Designing a minibinder against a Cyclobacteriaceae response regulator

The target is a response regulator from Cyclobacteriaceae.

Target sequence: MLAFDSIVLIDDDPINNLINKRLLNRLNLCNEIAEFLEAENALKEIKRLDSDKRLLIFLDINMPIMNGWDFLKKYEQICSHRDDIILMLSSSIDYQDRKKSRMFKPVKGFIEKPLTNQKLFEILPEYVKNE

Starting binder sequence: NEREDLIKDMKKVLKEYYSLYDIDILGDEDLYSYLKEGVDKSPSFQKKIKKDFPELEKLIKRYEELEKKQ

Folding the sequences together gives this model.
């Protein structure tokens, strides 16, 4: 049994998406990884998905037009019925951003890039083995 | 062949700019398509390439030219 039905990668940098996809495929958390360069397109796809699908969402903060915070506000408005986990990704540690992220119920972690097995294990030890 | 050499060159440039990342995890077969999609669909990534690593832009264009001959 897989922990998640799909992983969703939301980052305007395609290299980050590819690196994270390769890392996450090695962890066998789910069979499907969807990638988006724009937050609005990710939100549209998530809205269309069956609500009993459980997603693990990696959400970059700094994106043009709709940033990670804009995504979270919209997600709360239209996806609050979903039981997803959101992990925020940032290129730098900012205490105020980390504190702000905790105000959103589906957000279960705030990770400084690059994403690693160890960082995932520290946040989601129920799902990620320490190897 | 020339496409394989271009991929190796792209990885070399990426290692300089993503030095905290394990670039070898990228593999070969997806790299061009990710870079091209990023350039086409992400204005922020396009600006980053033009400003910070324009040699990567040249490699992407050359690879695209080879793909059009196929």
């Amino acid at each position: 049994m897989l922990a998640f039905d799909s992983i969703v990668l939301i980052d305007d940098d395609p290299i980050n998406n590819l690196i994270n996809k390769r890392l996450l495929n090695r962890l066998n958390l789910c069979n499907e990884i969807a990638e988006f360069l724009e937050a609005e397109n990710a939100l549209k796809e998530i809205k269309r998905l069956d609500s009993d699908k459980r997603l693990l969402i990696f959400l970059d903060i700094n994106m043009p037009i709709m940033n990670g915070w804009d995504f979270l506000k919209k997600y709360e408005q239209i996806c609050s019925h979903r039981d997803d986990i959101i992990l925020m990704l940032s290129s730098s540690i900012d205490y105020q951003d980390r504190k702000k992220s905790r105000m959103f119920k589906p957000v279960k972690g705030f990770i400084e890039k690059p994403l690693t097995n160890q960082k995932l294990f520290e946040i989601l030890p129920e799902y990620v083995k320490n190897e | 062949n020339e496409r394989e050499d271009l991929i190796k060159d792209m990885k070399k440039v990426l290692k300089e700019y993503y030095s905290l990342y394990d670039i070898d995890i990228l593999g070969d077969e997806d790299l061009y398509s990710y870079l091209k999609e990023g350039v086409d669909k992400s204005p922020s990534f396009q600006k980053k390439i033009k400003k910070d690593f324009p040699e990567l832009e040249k490699l992407i264009k050359r690879y695209e030219e080879l793909e059009k001959k196929q």

All structures and effects described here are computed predictions, and none has been confirmed by experiment.

Round 1. What happens when Y34H puts a smaller ring in the binder's third helix? Prediction: The replacement is expected to enhance affinity, and this design becomes the baseline, the one on which further changes are made. Binder Tyr34 lies against target Pro14, Leu18 and Glu35 and hydrogen-bonds to Lys21 and Glu35. His34 keeps only Leu18 and Glu35, including the hydrogen bond to the latter. Meanwhile, binder Ile25 trades its packing against target Ile19, Leu23 and Arg26 for a backbone hydrogen bond to Arg22. A compact polar ring may fit better beside the acidic Glu35, though the contacts alone do not explain the gain.

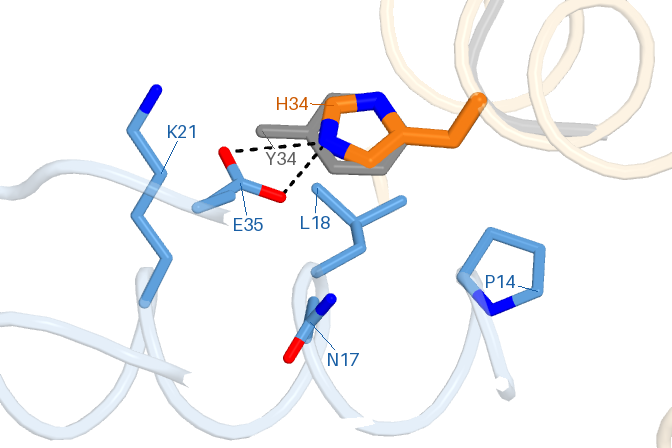
Y34H, with the old side chain in gray, the new one in orange, and target Pro14, Asn17, Leu18, Lys21 and Glu35 in blue. These views use one predicted model apiece and draw its polar contacts as dashes; a bond that most other predictions lack is treated as absent in the text.

Round 2. How does the binder respond to L14K, which adds a charge to its first helix? Prediction: This is expected to reduce affinity sharply, so Leu14 stays. The leucine makes a hydrophobic contact with target Ile15, whereas lysine finds no lasting partner. A charge is probably costly in these nonpolar surroundings, and it may also disturb the binder's own fold.

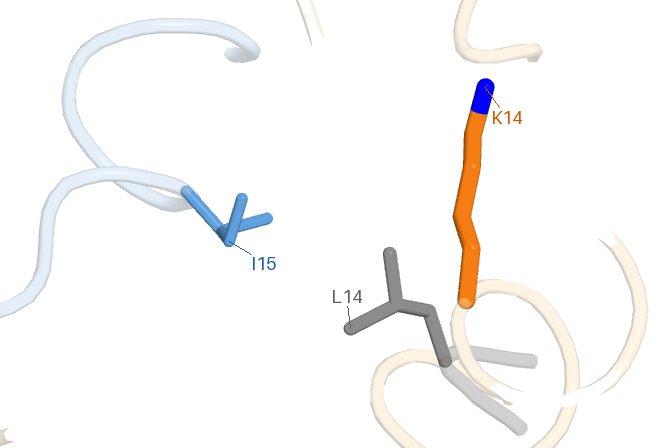
L14K beside target Ile15.

Round 3. What comes of trimming two side chains in the second helix with Y21S and I25G? Prediction: Affinity is expected to stay about the same, and the baseline is retained. Binder Tyr21 rests on target Ile19 and Pro114. Ser21 gives up both, but binder Asp22 now meets Ile19, perhaps compensating. Gly25 keeps the hydrogen bond to target Arg22, a backbone contact that survives the loss of the side chain.

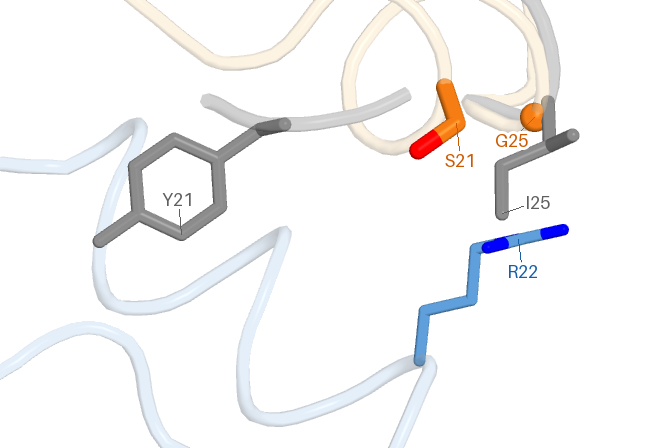
Y21S and I25G near target Arg22, with the old binder laid onto the new pose.

Round 4. What if Y21F in the second helix is paired with F45N in the fourth? Prediction: The pair is expected to reduce affinity and is dropped. Phe21 loses the tyrosine's contacts with target Ile19 and Pro114. Binder Phe45 lies against target Asp13 and Pro14, while Asn45 offers only a hydrogen bond to Asp13. The binder also shifts, parting its Leu14 from target Ile15 and its Leu26 from target Leu18. Losing the broad ring at position 45 is a plausible cause, but neither replacement is tested alone.

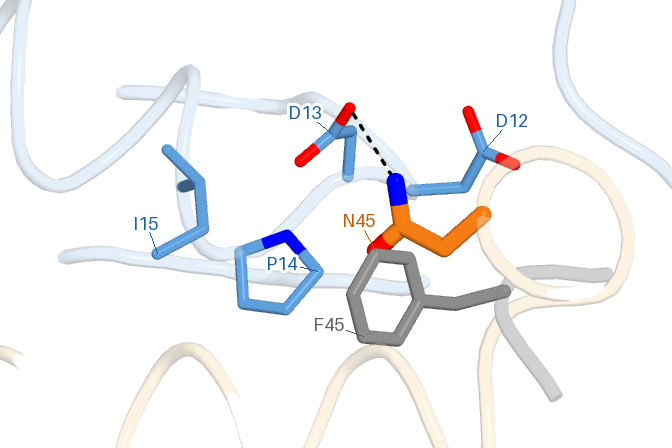
F45N with target Asp12, Asp13, Pro14 and Ile15.

Round 5. Does removing a side chain from the second helix with L20G make a difference? Prediction: Little change in affinity is expected, and Leu20 remains. Leucine and glycine both merely graze target Pro114, so there seems to be little interface to lose here.

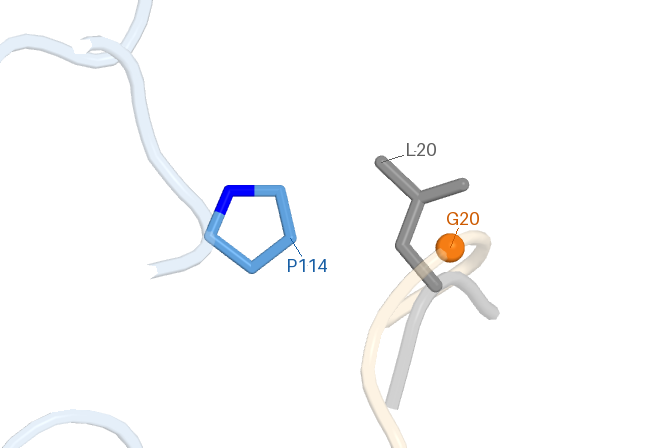
L20G near target Pro114.

Round 6. How does Y21S fare alongside F53L in the fourth helix? Prediction: Together they are expected to enhance affinity, and both enter the baseline. Ser21 again releases target Ile19 and Pro114, and binder Asp22 again meets Ile19. Position 53 has no steady contact with the target before or after. Elsewhere, binder His34 gains target Pro14, binder Phe45 moves from Pro14 to Ile15, and binder Ser44 leaves target Pro64. Leu53 might alter how the binder's helices settle together, but the gain can only be assigned to the pair.

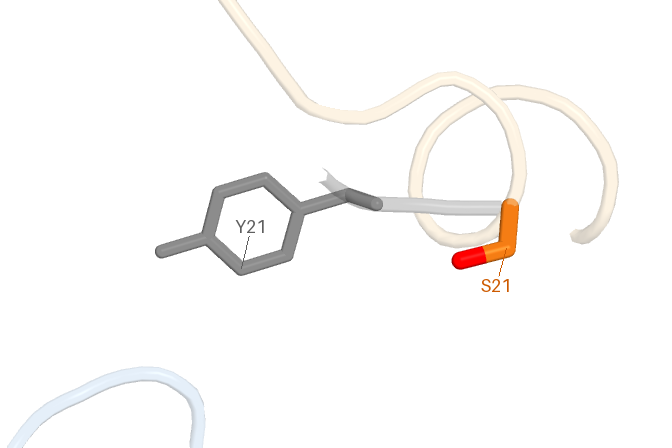
Y21S, with the old binder laid onto the new pose and no target residue close enough to be drawn.

Round 7. What do the larger side chains of D30E and E37W do in the third helix? Prediction: They are expected to leave affinity much as it is, and neither is kept. Glu30 preserves the aspartate's contact with target Leu18 and adds salt bridges to Lys21 and Arg22. Binder Glu37 touches target Leu37, and Trp37 extends over Glu35 and Phe36 as well. The extra contacts bring no clear benefit, possibly because shedding water and immobilizing side chains cost as much as the contacts return.

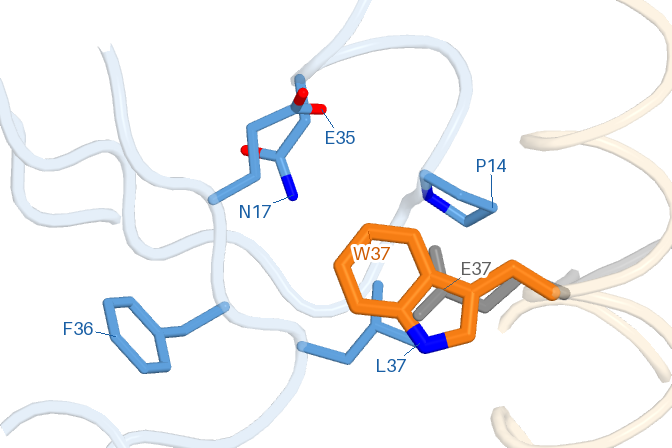
E37W with target Pro14, Asn17, Glu35, Phe36 and Leu37.

Round 8. What follows from R3K, an exchange of positive residues in the first helix? Prediction: Expected affinity is essentially unchanged, so the baseline stands. Neither side chain engages the target in a lasting way, and the charge is conserved.

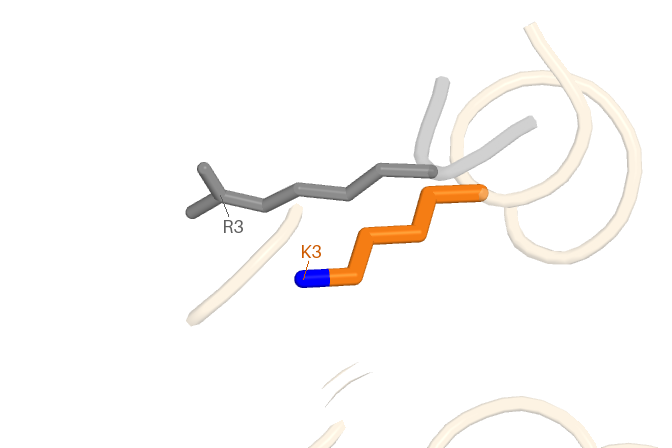
R3K, with no target residue close enough to be drawn.

Round 9. What is the combined effect of I25G in the second helix, S42V in a loop and S44T in the fourth helix? Prediction: The trio is expected to enhance affinity and is carried forward. Binder Ile25 now packs against target Arg22, and Gly25 substitutes a backbone hydrogen bond. Val42 loses the serine's hydrogen bond to the backbone of target Asp12 and only brushes Asp12 and Leu37. Thr44 also gives up a bond to that backbone, but keeps the other hydrogen bond to Asp12 and adds packing against target Pro64. Binder Phe45 gains target Asp13 and Pro14, while binder Leu14 and Leu35 leave Ile15. Threonine's hydroxyl and methyl groups may suit a site between an acid and a proline, although no single replacement can be credited.

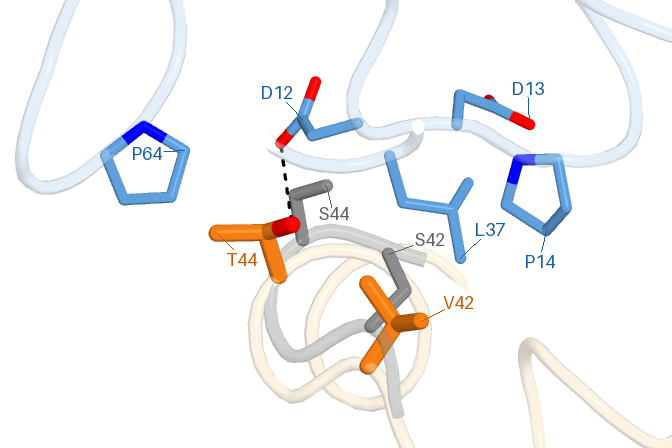
S44T and S42V with target Asp12, Asp13, Pro14, Leu37 and Pro64.

Round 10. Does it matter if K50S takes a charge off the fourth helix? Prediction: No appreciable shift in affinity is expected, and Lys50 stays. Neither lysine nor serine holds a contact with the target, which probably explains the indifference.

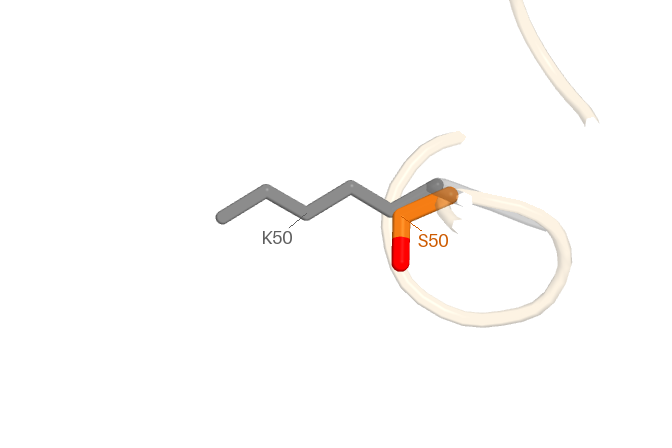
K50S, with no target residue near enough to show.

Round 11. What about D5E in the first helix together with E37V in the third? Prediction: Affinity is expected to hold roughly level, and the pair is set aside. Position 5 has no steady target partner in either form. Val37 only skims target Leu37, against which binder Glu37 packs. Taken with round 7, this suggests that the contact contributes little.

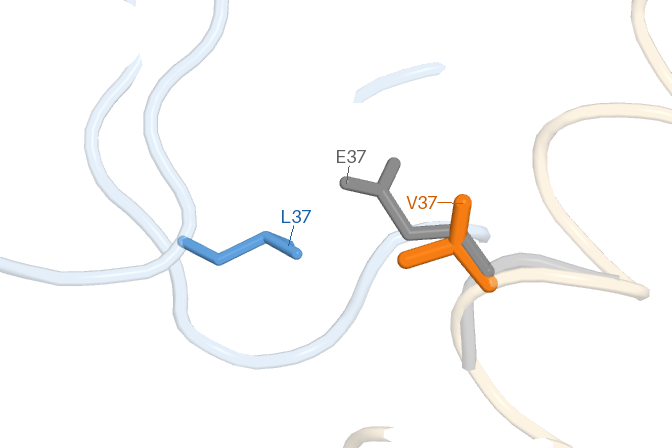
E37V beside target Leu37.

Round 12. How do S19I in a loop and E65K in the fourth helix affect the design? Prediction: The expected affinity is about that of the baseline, which is kept. Unlike serine, binder Ile19 reaches target Pro114, while position 65 stays out of steady contact with either charge. As rounds 3 and 6 also suggest, covering Pro114 seems to count for little.

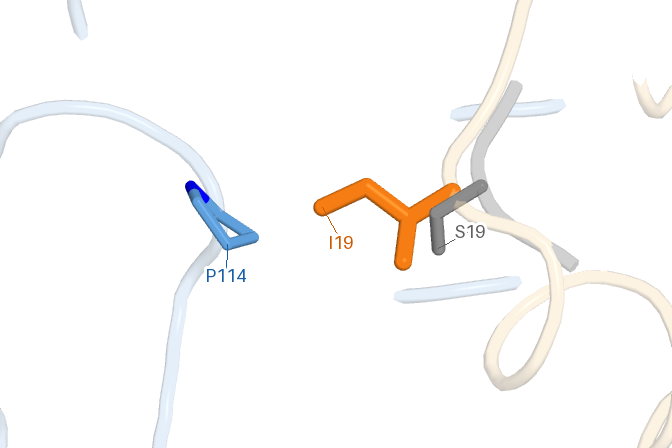
S19I next to target Pro114.

Round 13. What results from D22V in the second helix combined with H34N in the third? Prediction: This combination is expected to reduce affinity greatly and is discarded. Val22 touches target Ile19, as the aspartate does. Asn34 stays against target Pro14 and Leu18 but loses both the packing and the hydrogen bond that histidine makes with Glu35. Asparagine may be too short to reach that acid, though a cost from Val22 cannot be excluded.

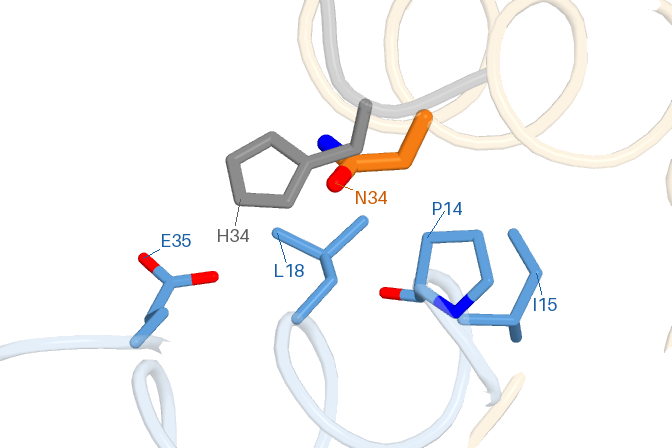
H34N with target Pro14, Ile15, Leu18 and Glu35.

Round 14. What happens when G25W, L26Y and D30W place aromatic rings from the second helix through a loop to the third? Prediction: They are expected to reduce affinity by a wide margin, and none is adopted. In the baseline, Gly25 bonds to target Arg22, Leu26 covers Leu18 and Ile19, and Asp30 touches Leu18. With the rings in place the binder shifts, so that Trp25 meets target Lys74 and Ile78, Tyr26 hydrogen-bonds to Glu40, and Trp30 lies on Ile65, Met66 and Asp70, bonding to the last. The rings together are probably too bulky for the original site, and the new contacts appear to be a poor substitute.

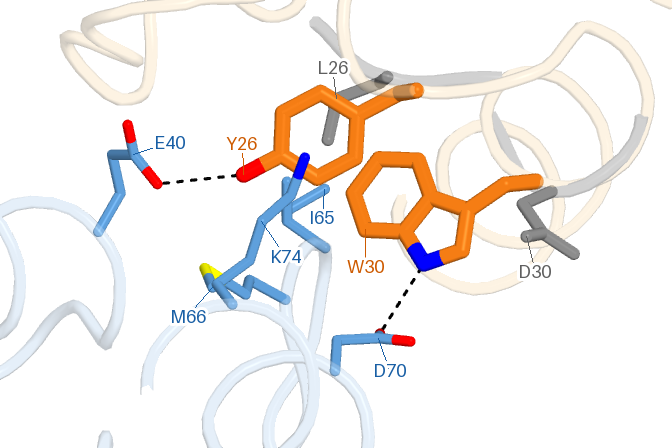
L26Y and D30W with target Glu40, Ile65, Met66, Asp70 and Lys74, the old binder laid onto the new pose.

Round 15. Where does K61R, in the fourth helix, leave the design? Prediction: It is expected to have about the same affinity, so Lys61 remains. Both residues are positive, and neither forms a persistent contact with the target.

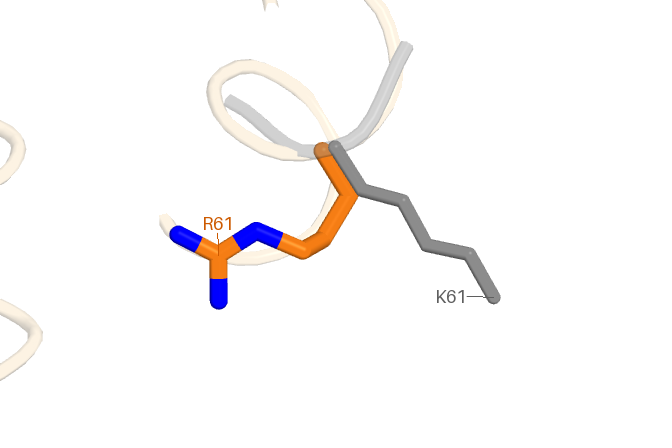
K61R, with no target residue within drawing range.

Round 16. What does H34V do by putting a branched, nonpolar side chain in the third helix? Prediction: The replacement is expected to reduce affinity steeply, and His34 stays. Histidine touches target Pro14, Leu18 and Glu35, whereas valine sits on Leu18 and Ile19 and has no side-chain group to bond with Glu35. Binder Glu37 also leaves target Leu37, and binder Phe45 leaves target Asp13. This single replacement supports the inference from round 13 that position 34 needs to reach Glu35.

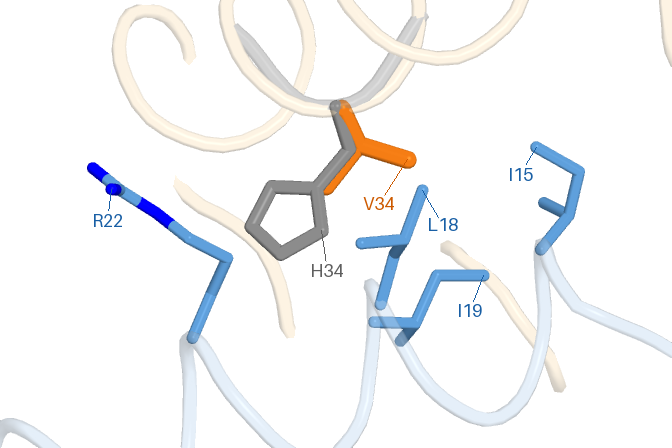
H34V with target Ile15, Leu18, Ile19 and Arg22, the old binder laid onto the new pose.

The best design is the baseline from round 9, carrying Y21S, I25G, Y34H, S42V, S44T and F53L. Together these replacements are expected to enhance affinity greatly over the start, and the interface is predicted with confidence.

Final binder sequence: NEREDLIKDMKKVLKEYYSLSDIDGLGDEDLYSHLKEGVDKVPTFQKKIKKDLPELEKLIKRYEELEKKQ

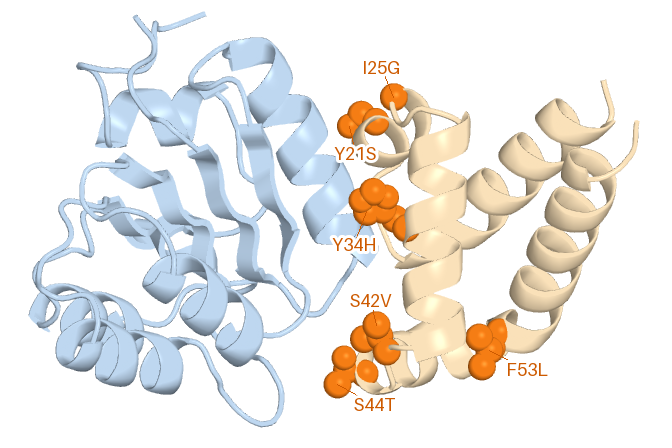
The final complex, with the target in pale blue, the binder in pale orange and the side chains that differ from the start as orange spheres.

For this target, the predictions favor a binder that covers the nonpolar patch of Pro14, Ile15, Leu18 and Ile19 and offers polar partners to the nearby acids Asp12, Asp13 and Glu35. The clearest preference is at binder position 34, for a compact ring that hydrogen-bonds to target Glu35, with histidine ahead of tyrosine. Leucine is strongly favored over lysine at binder position 14, even though its direct contact is absent from the final model.

Combined replacements suggest, less firmly, an aromatic ring at binder position 45, a small hydroxyl-bearing residue such as threonine at 44, and leucine at 26 beside a glycine at 25 whose backbone bonds to target Arg22. Binder Tyr18 and Lys48 engage target Asp13 through a hydrogen bond and a salt bridge respectively, but neither is varied.

The predictions argue against a positive charge at binder position 14, side chains at 34 that miss Glu35, and bulky rings at 25, 26 and 30 together. Extra contacts from binder positions 19, 30 and 37 bring no clear gain in predicted affinity.